# Nanobody substitutions against a Thermopetrobacter DUF3572 family protein

Target, a DUF3572 family protein from an unclassified Thermopetrobacter: MGAGMKHKGMPDAEVSAALALRALEWLLRDDGRRERFMAMTGCGPEDLRAAAEAPWLLVAVLDYLLGDESLLLAFCADCDIAPDMPRLAHLRLTRS

Starting nanobody: EVQLVESGGGLVQAGGSLRLSCVASGITISGGLYAWYRQPPGNERDWVATIVGDWELYADSVKGRFTVSRDNAKNTLYLQMNSLEPEDTATYYCWDIINNIWGQGTLVTVSS

Computed backbone of the complex, before any changes:
């Protein structure tokens, strides 16, 4: 169980939500990413103020990233996150 | 017009504590996403902490020592910094993430 053990753990719900919030922050920090995210998802400033931590919004953030591989990889690189963690976090947050 | 004004920085000995304030005007901070960043001398801005709803997220380097909080009655965000170390020396900024508004910053210097 070598070096891959650090990257294989299924994150719990708290870790998954925190990752999604970090992703949201990363998307909103850059003007171009911010504008495209809001345009593509339909999430505006009022939605974010009302429910930034709501499960449906966190899932939408991860869906957005998972739909664009180069953006996903940039997020993971900038935030020092293992590349498979956003998919695992999304899986965790979508379970009933 | 949304404005954020940081205060509370200063010179402190290693091991000491400071509380930074970020007073918002033009917006109510009861909702939204807010963060603290810091810029060490000669370096890029580094993430410190984020507060959103009931969530508090911290960079590993400050976890257990720093606490972010929000006082809605005073429309103010706080960063309580304990067990300060020389590497915590930086200009600290608060950021309204949704509106993309940064404060002017407040300097914290931690002497050994």
């Amino acid at each position: 169980m070598g070096a891959g053990m650090k990257h294989k753990g299924m994150p719990d719900a708290e870790v998954s939500a925190a990752l999604a919030l970090r992703a949201l922050e990363w998307l909103l920090r850059d003007d171009g990413r911010r504008e495209r995210f809001m345009a593509m998802t339909g999430c505006g400033p009022e939605d974010l103020r009302a429910a930034a931590e709501a499960p449906w919004l966190l899932v939408a953030v991860l869906d957005y990233l998972l739909g664009d591989e180069s953006l996903l990889l940039a997020f993971c690189a900038d935030c020092d996150i293992a590349p498979d963690m956003p998919r695992l976090a999304h899986l965790r947050l979508t379970r009933s | 017009e949304v404005q954020l004004v940081e205060s509370g920085g200063g010179l402190v000995q290693a091991g000491g504590s400071l509380r930074l304030s970020c007073v918002a005007s033009g917006i109510t901070i009861s909702g939204g996403l807010y963060a603290w960043y810091r810029q060490p001398p000669g370096n890029e801005r580094d993430w410190v902490a984020t507060i959103v709803g009931d969530w508090e997220l911290y960079a590993d380097s400050v976890k257990g020592r720093f606490t972010v909080s929000r006082d809605n009655a005073k429309n103010t965000l706080y960063l309580q910094m304990n067990s300060l170390e020389p590497e915590d020396t930086a200009t600290y900024y608060c950021w309204d993430i949704i509106n993309n508004i940064w404060g002017q910053g407040t300097l914290v210097t931690v002497s050994s």

The site was mostly helical. Target Leu21, Leu24, Leu28, Pro45, Leu48 and Ala52 offered a hydrophobic surface, accompanied by charged Arg22, Glu25, Arg29, Asp31, Arg34, Arg49 and Glu53. The nanobody met it with all three CDR loops and framework residues Tyr37 and Trp47.

All structures and binding outcomes here were predicted computationally, and none was measured in an assay. Numbering is sequential along each chain and follows no antibody scheme. Substituted residues always belong to the binder.

## CDR2 and the CDR3 tip

The first mutant was Thr50Tyr + Asn99Trp. Thr50 had grazed target Glu25, and Asn99 had hydrogen-bonded to target Arg49. Binding was computed to be weaker than for the starting design, which remained the current lead. Tyr50 hydrogen-bonded to target Glu25 and Trp99 lay against target Pro45, but the bond from position 99 and some neighboring packing disappeared, perhaps to accommodate the rings.

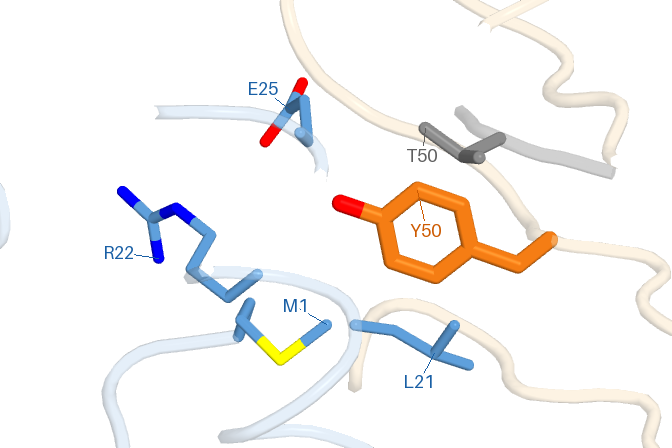
Thr50Tyr near target Leu21, Arg22 and Glu25, with the old side chain gray, the new one orange and target residues blue. Each close-up shows one of several predicted models, with close polar atoms joined by dashes; some don't hold up in repeat predictions, and the text doesn't count them.

In Trp55Phe + Leu57Val + Ile97Phe + Ile98Asp, the old CDR2 pair had covered the helix around target Leu21, while the isoleucines had touched target Leu28, Pro45 and Leu48, among others. The modelled mutant seemed to bind far less strongly than the current lead. It could not be placed reliably, so new contacts were unknown, though burying aspartate against hydrophobic residues was a plausible cost.

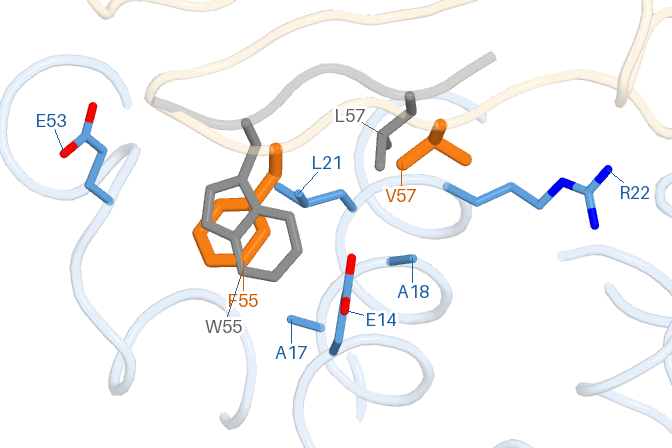
Trp55Phe + Leu57Val near target Glu14, Ala17, Ala18 and Leu21.

Val52Thr + Ile98Thr replaced a valine touching target Leu21 and Ala52 and an isoleucine touching target Pro45, Leu48 and Arg49. Affinity was estimated to be lower than the current lead's. Both threonines kept those partners, but position 98 lost its backbone hydrogen bond to target Arg34. Hydroxyl groups probably suited these largely nonpolar surroundings poorly.

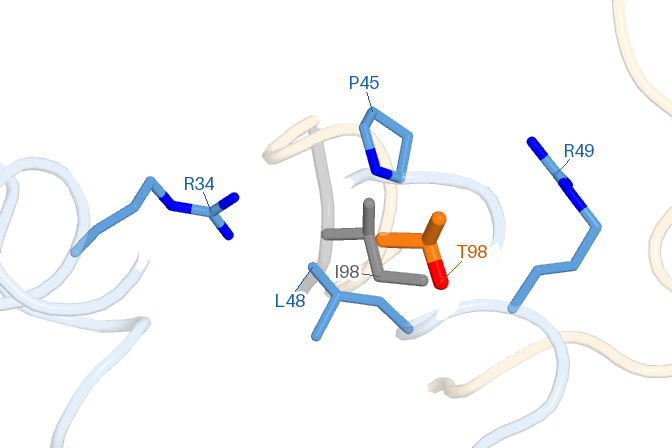
Ile98Thr near target Arg34, Pro45, Leu48 and Arg49.

Trp55Leu + Ile98Glu changed the same isoleucine and the tryptophan spanning target Glu14, Ala17, Leu21 and Glu53. The predicted effect on binding was strongly unfavorable. No dependable bound arrangement emerged. As with aspartate, charge at position 98 was a suspect, although Trp55 had been replaced both times too.

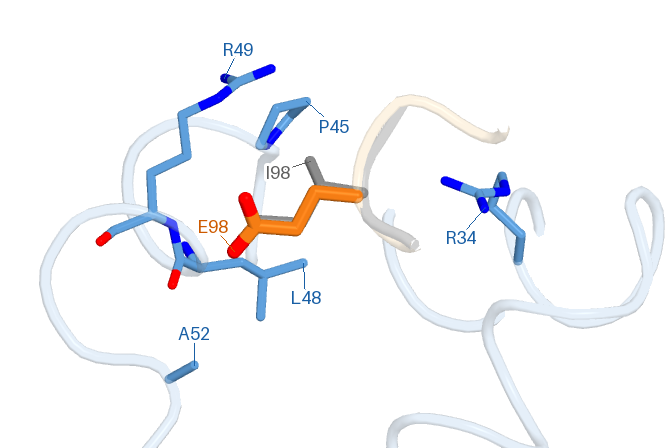
Ile98Glu, laid onto the earlier design's pose, near target Pro45, Leu48 and Arg49.

## The central leucines and the Glu53 edge

Gly32Asn + Leu33Ile altered CDR1, where Gly32 had brushed target Arg49 and Leu33 had rested on target Leu24 and Ala52. Predicted binding was much weaker than the current lead's. Asn32 found no lasting partner, and Ile33 only skimmed target Leu21. Branching near the backbone, or losing glycine's flexibility, may have displaced the loop.

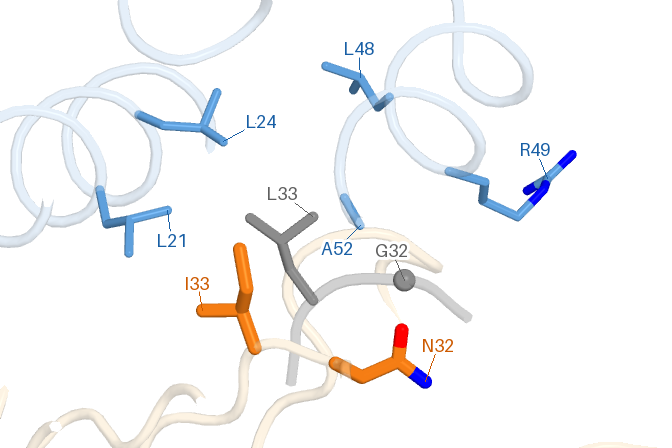
Gly32Asn + Leu33Ile near target Leu21, Leu24, Arg49 and Ala52.

Leu33Met + Ile97Met replaced that leucine and the isoleucine lying against target Glu25 and Leu28. Tighter binding was computed, and this mutant became the current lead. Met33 kept leucine's partners and added target Leu48, Met97 preserved the existing contacts, and binder Trp102 reached target Arg29. Long, flexible side chains probably fitted the leucine surface better, though neither substitution was tested alone.

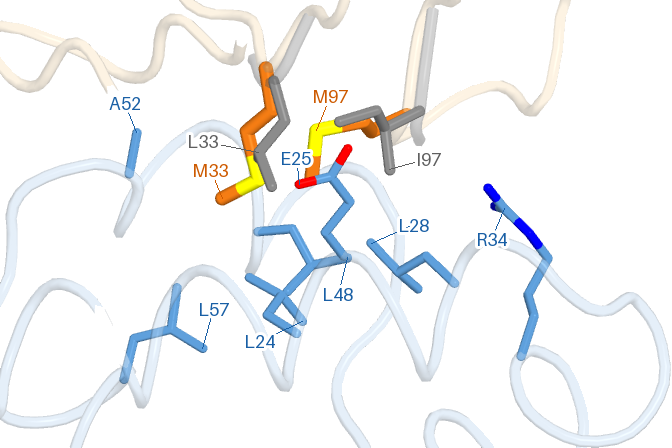
Leu33Met + Ile97Met near target Leu24, Leu28, Leu48 and Ala52.

Next came Val52Ile + Asp54Gly. Val52 had touched target Leu21 and Ala52, while Asp54 had made a backbone hydrogen bond to target Glu53, with their negative charges close together. The mutant appeared to bind more strongly in the prediction and became the current lead. Ile52 retained only target Leu21, and Gly54 kept the backbone bond without the charge. Relief of repulsion was the likely benefit.

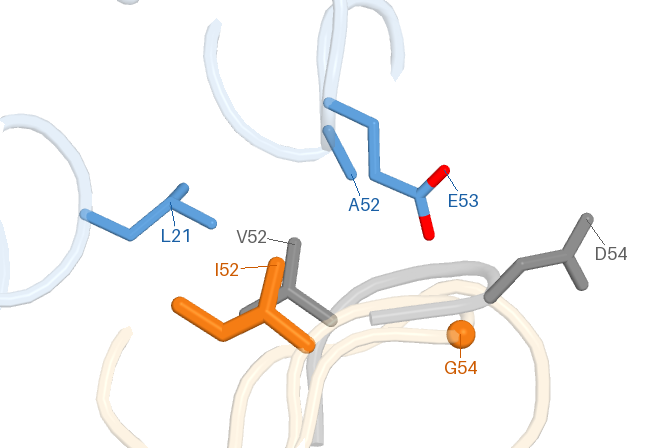
Val52Ile + Asp54Gly near target Leu21, Ala52 and Glu53.

Ile52Val + Gly54Ser revisited those contacts with target Leu21 and Glu53. Estimated affinity was close to that of the current lead, which was retained. Val52 regained target Ala52, and Ser54 kept the backbone bond. This suggested that the preceding gain owed more to removing aspartate than to adding isoleucine.

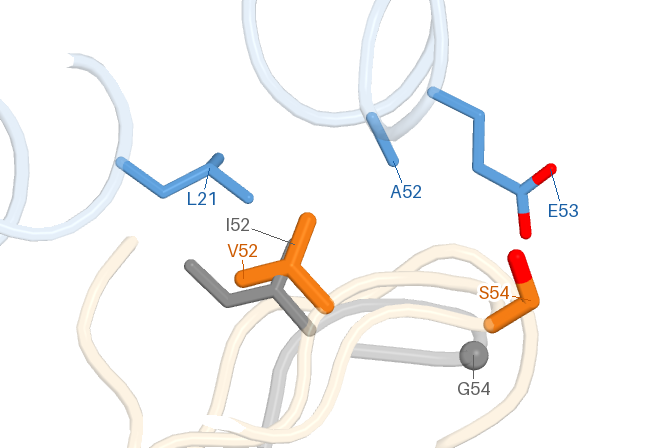
Ile52Val + Gly54Ser near target Leu21, Ala52 and Glu53.

## Along the target from Ala18 to Arg34

In Ile27Phe + Met97Glu, the isoleucine had lightly touched target Arg49 and the methionine had lain across target Glu25 and Leu28. The modelled effect on binding was very unfavorable. Phe27 made no stable contact, Glu97 left target Leu28, and binder Met33 lost target Leu48 and Ala52. Repulsion between Glu97 and nearby target Glu25 probably contributed.

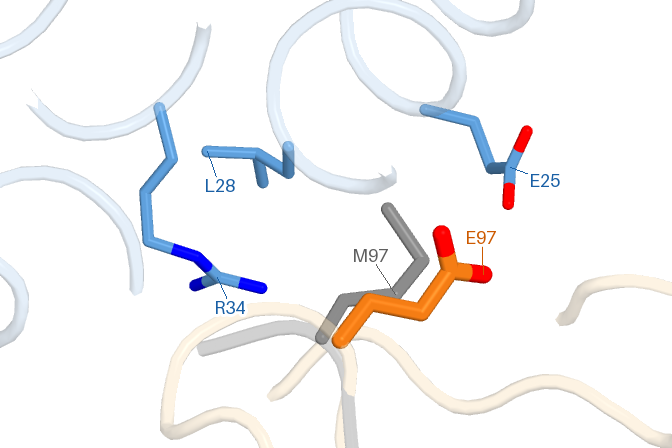
Met97Glu near target Glu25, Leu28 and Arg34.

Leu57Thr + Asn100Pro removed a leucine touching target Met1, Ala18, Leu21 and Arg22 and an asparagine hydrogen-bonded to target Asp31. This mutant's predicted binding was weaker than the current lead's. Thr57 kept only target Ala18 and Leu21, while Pro100 touched target Arg34 but lacked the hydrogen bond. Either loss could have mattered.

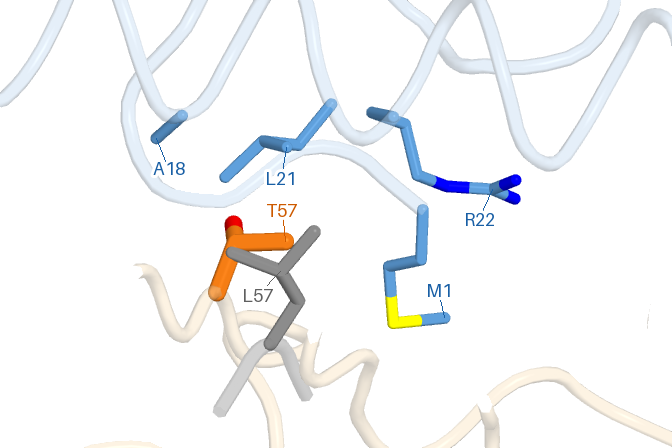
Leu57Thr near target Met1, Ala18, Leu21 and Arg22.

Ile52Val + Gly54Lys + Trp95His + Asn100Tyr changed the CDR2 contacts with target Leu21 and Glu53, the tryptophan covering target Glu25, Leu28 and Arg29, and the asparagine bonded to target Asp31. Far weaker binding was computed. Val52 added target Ala52, but Lys54 and Tyr100 lost their predecessors' hydrogen bonds, and His95 had no persistent contact. Losing tryptophan's broad surface was a plausible cause among several.

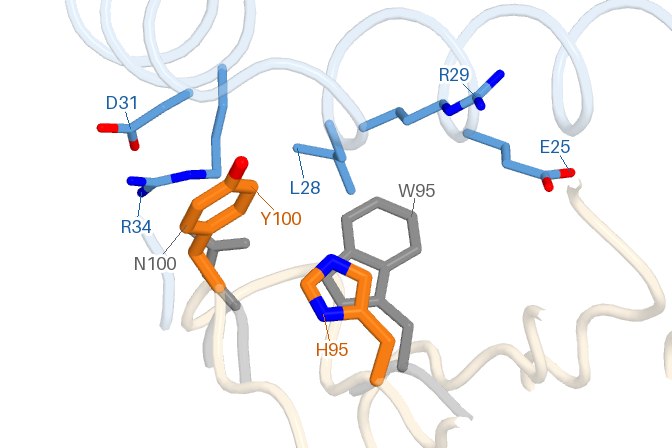
Trp95His + Asn100Tyr near target Glu25, Leu28, Arg29, Asp31 and Arg34.

Gly53Lys + Leu57Ile replaced a glycine just reaching target Glu53 and the leucine beside target Met1, Ala18, Leu21 and Arg22. As modelled, the mutant seemed to bind less strongly than the current lead. Lys53 formed a salt bridge with target Glu53, and Ile57 lost only target Met1. However, binder Ile52 left target Leu21 and binder Gly54 lost its backbone bond, suggesting a loop distortion that outweighed the bridge.

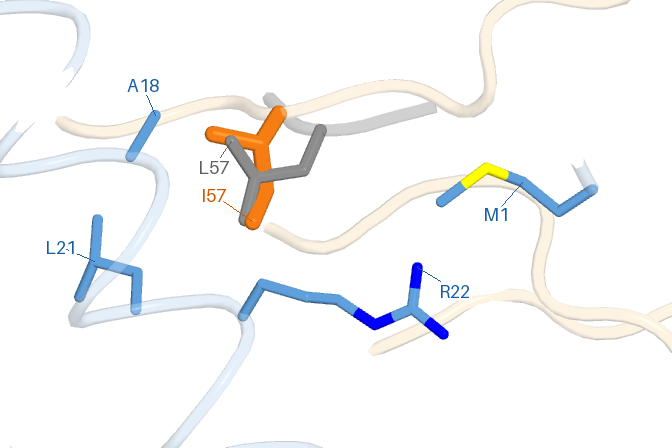
Leu57Ile near target Met1, Ala18, Leu21 and Arg22.

Leu57Trp + Ile98Pro changed that leucine again, along with the isoleucine against target Pro45, Leu48 and Arg49. Affinity was estimated to be far below the current lead's. Trp57 lost target Met1 and Arg22, while Pro98 lost target Arg49 but kept the backbone bond to target Arg34. The bulky ring or rigid proline may have shifted the binder.

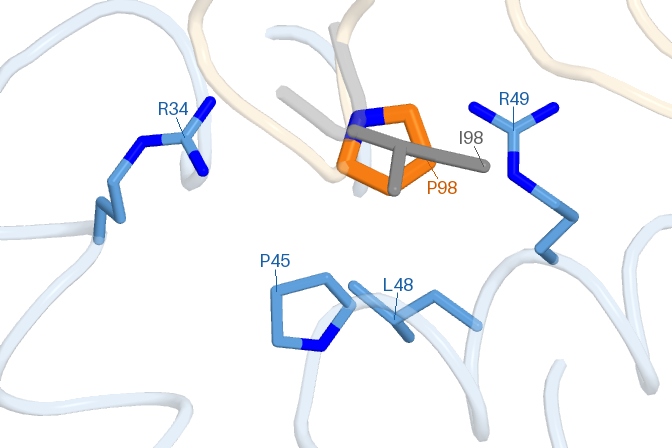
Ile98Pro near target Arg34, Pro45, Leu48 and Arg49.

## CDR1 and its neighboring loops

In Ser30Gly + Met33Ile + Gly54Asp + Met97Leu, Ser30 had lacked a steady partner, the methionines had covered the target's central leucines, and Gly54 had bonded to target Glu53. The predicted effect on binding was sharply unfavorable. Gly30 gained a backbone bond to target Arg49 and Leu97 kept methionine's contacts, but Ile33 held only target Leu24 and Asp54 disengaged. Shorter reach at 33 and renewed negative charge at 54 were likely liabilities.

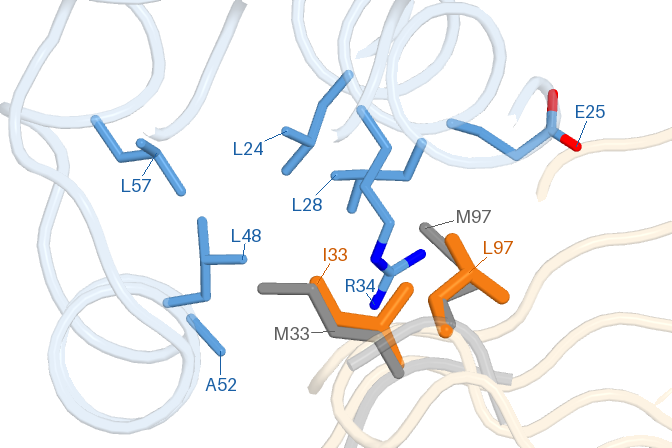
Met33Ile + Met97Leu near target Leu24, Leu28, Leu48 and Ala52.

Ala35Thr + Gly54Leu + Trp55His + Leu57Ile followed. Ala35 had made no regular contact, Gly54 had bonded to target Glu53, and Trp55 and Leu57 had covered the helix from target Glu14 to Arg22. Predicted binding was stronger than the current lead's, and all four substitutions were carried forward. Thr35 grazed target Glu25, Leu54 grazed target Glu53, His55 kept only target Leu21, and Ile57 held target Ala18, Leu21 and Arg22.

These sparser local contacts did not explain the gain. Elsewhere, binder Tyr37 hydrogen-bonded to target Arg29, binder Trp47 met target Glu25, and binder Met97 reached target Leu24, so the nanobody may have seated better overall.

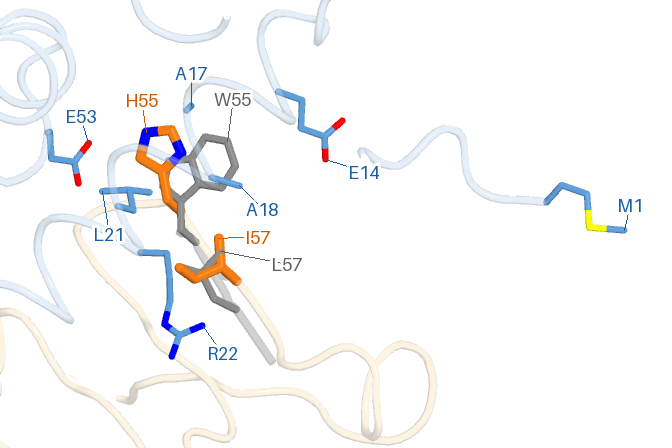
Trp55His + Leu57Ile near target Glu14, Ala18, Leu21 and Arg22.

Gly31Tyr + Ile98Val replaced a glycine skimming target Arg49 and Ala52 and the isoleucine on target Pro45, Leu48 and Arg49. Binding was computed to be weaker. Both positions kept their partners, so the contacts offered no explanation, though valine may have filled the space less completely.

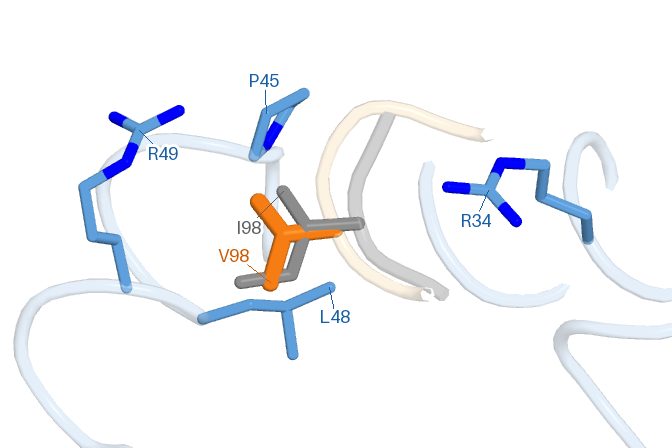
Ile98Val near target Arg34, Pro45, Leu48 and Arg49.

Gly31Trp + Ile52Phe enlarged the same glycine and the isoleucine then touching target Leu21 and Ala52. The prediction suggested much weaker binding than the current lead's. Trp31 met target Glu53, and Phe52 added target Ala51 and Leu57. Meanwhile binder Met33 lost target Leu48 and Ala52, and binder Met97 lost target Leu24. The rings probably propped the methionines away from the surface.

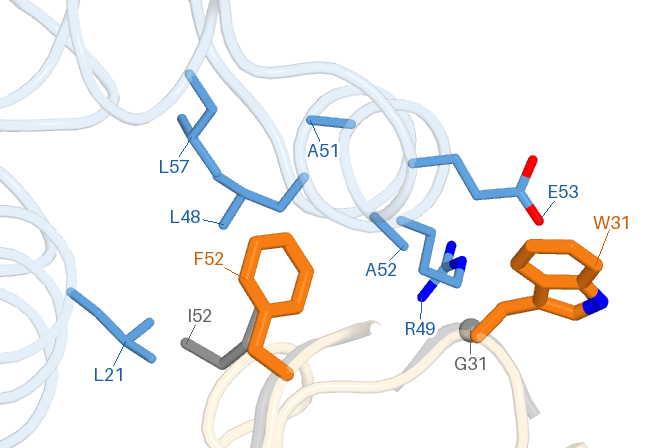
Gly31Trp + Ile52Phe near target Leu21, Ala51, Ala52, Glu53 and Leu57.

## The whole interface

The best design carried Leu33Met + Ala35Thr + Val52Ile + Asp54Leu + Trp55His + Leu57Ile + Ile97Met. It was predicted to bind far better than the start, with a confidently modelled interface.

Final nanobody: EVQLVESGGGLVQAGGSLRLSCVASGITISGGMYTWYRQPPGNERDWVATIIGLHEIYADSVKGRFTVSRDNAKNTLYLQMNSLEPEDTATYYCWDMINNIWGQGTLVTVSS

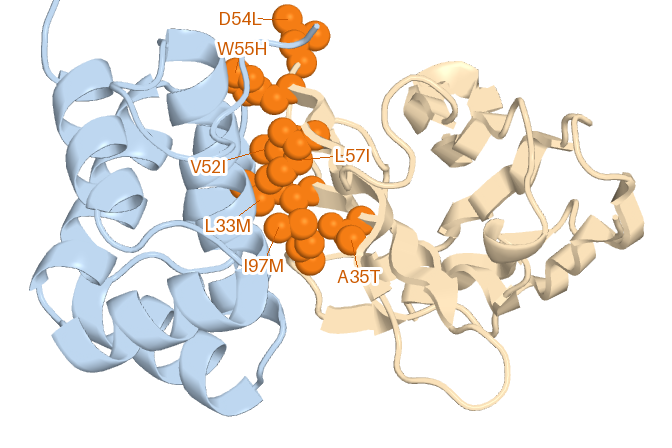
The final complex, with the target pale blue, the binder pale orange and side chains differing from the start as orange spheres.

The predictions favored flexible hydrophobic side chains over target Leu24, Leu28 and Leu48, supplied by binder Met33 and Met97. Beside them, they favored the broad ring of Trp95 and isoleucine at 98, with backbone hydrogen bonds from 97 and 98 to target Arg34. Medium aliphatic residues at binder positions 52 and 57 suited target Leu21, while position 55 did not require tryptophan. Polar support came from binder Tyr37 to target Glu25 and Arg29, binder Asn100 to target Asp31, and the CDR1 backbone to target Arg49.

The predictions disfavored mutants with acidic residues at binder positions 54, 97 or 98, isoleucine at 33, proline in the CDR3 tip, or large rings at 31, 50, 52 or 57. Because substitutions always came in groups, these preferences remained inferences. Overall, new contacts at the rim were not expected to repay lost packing at the center.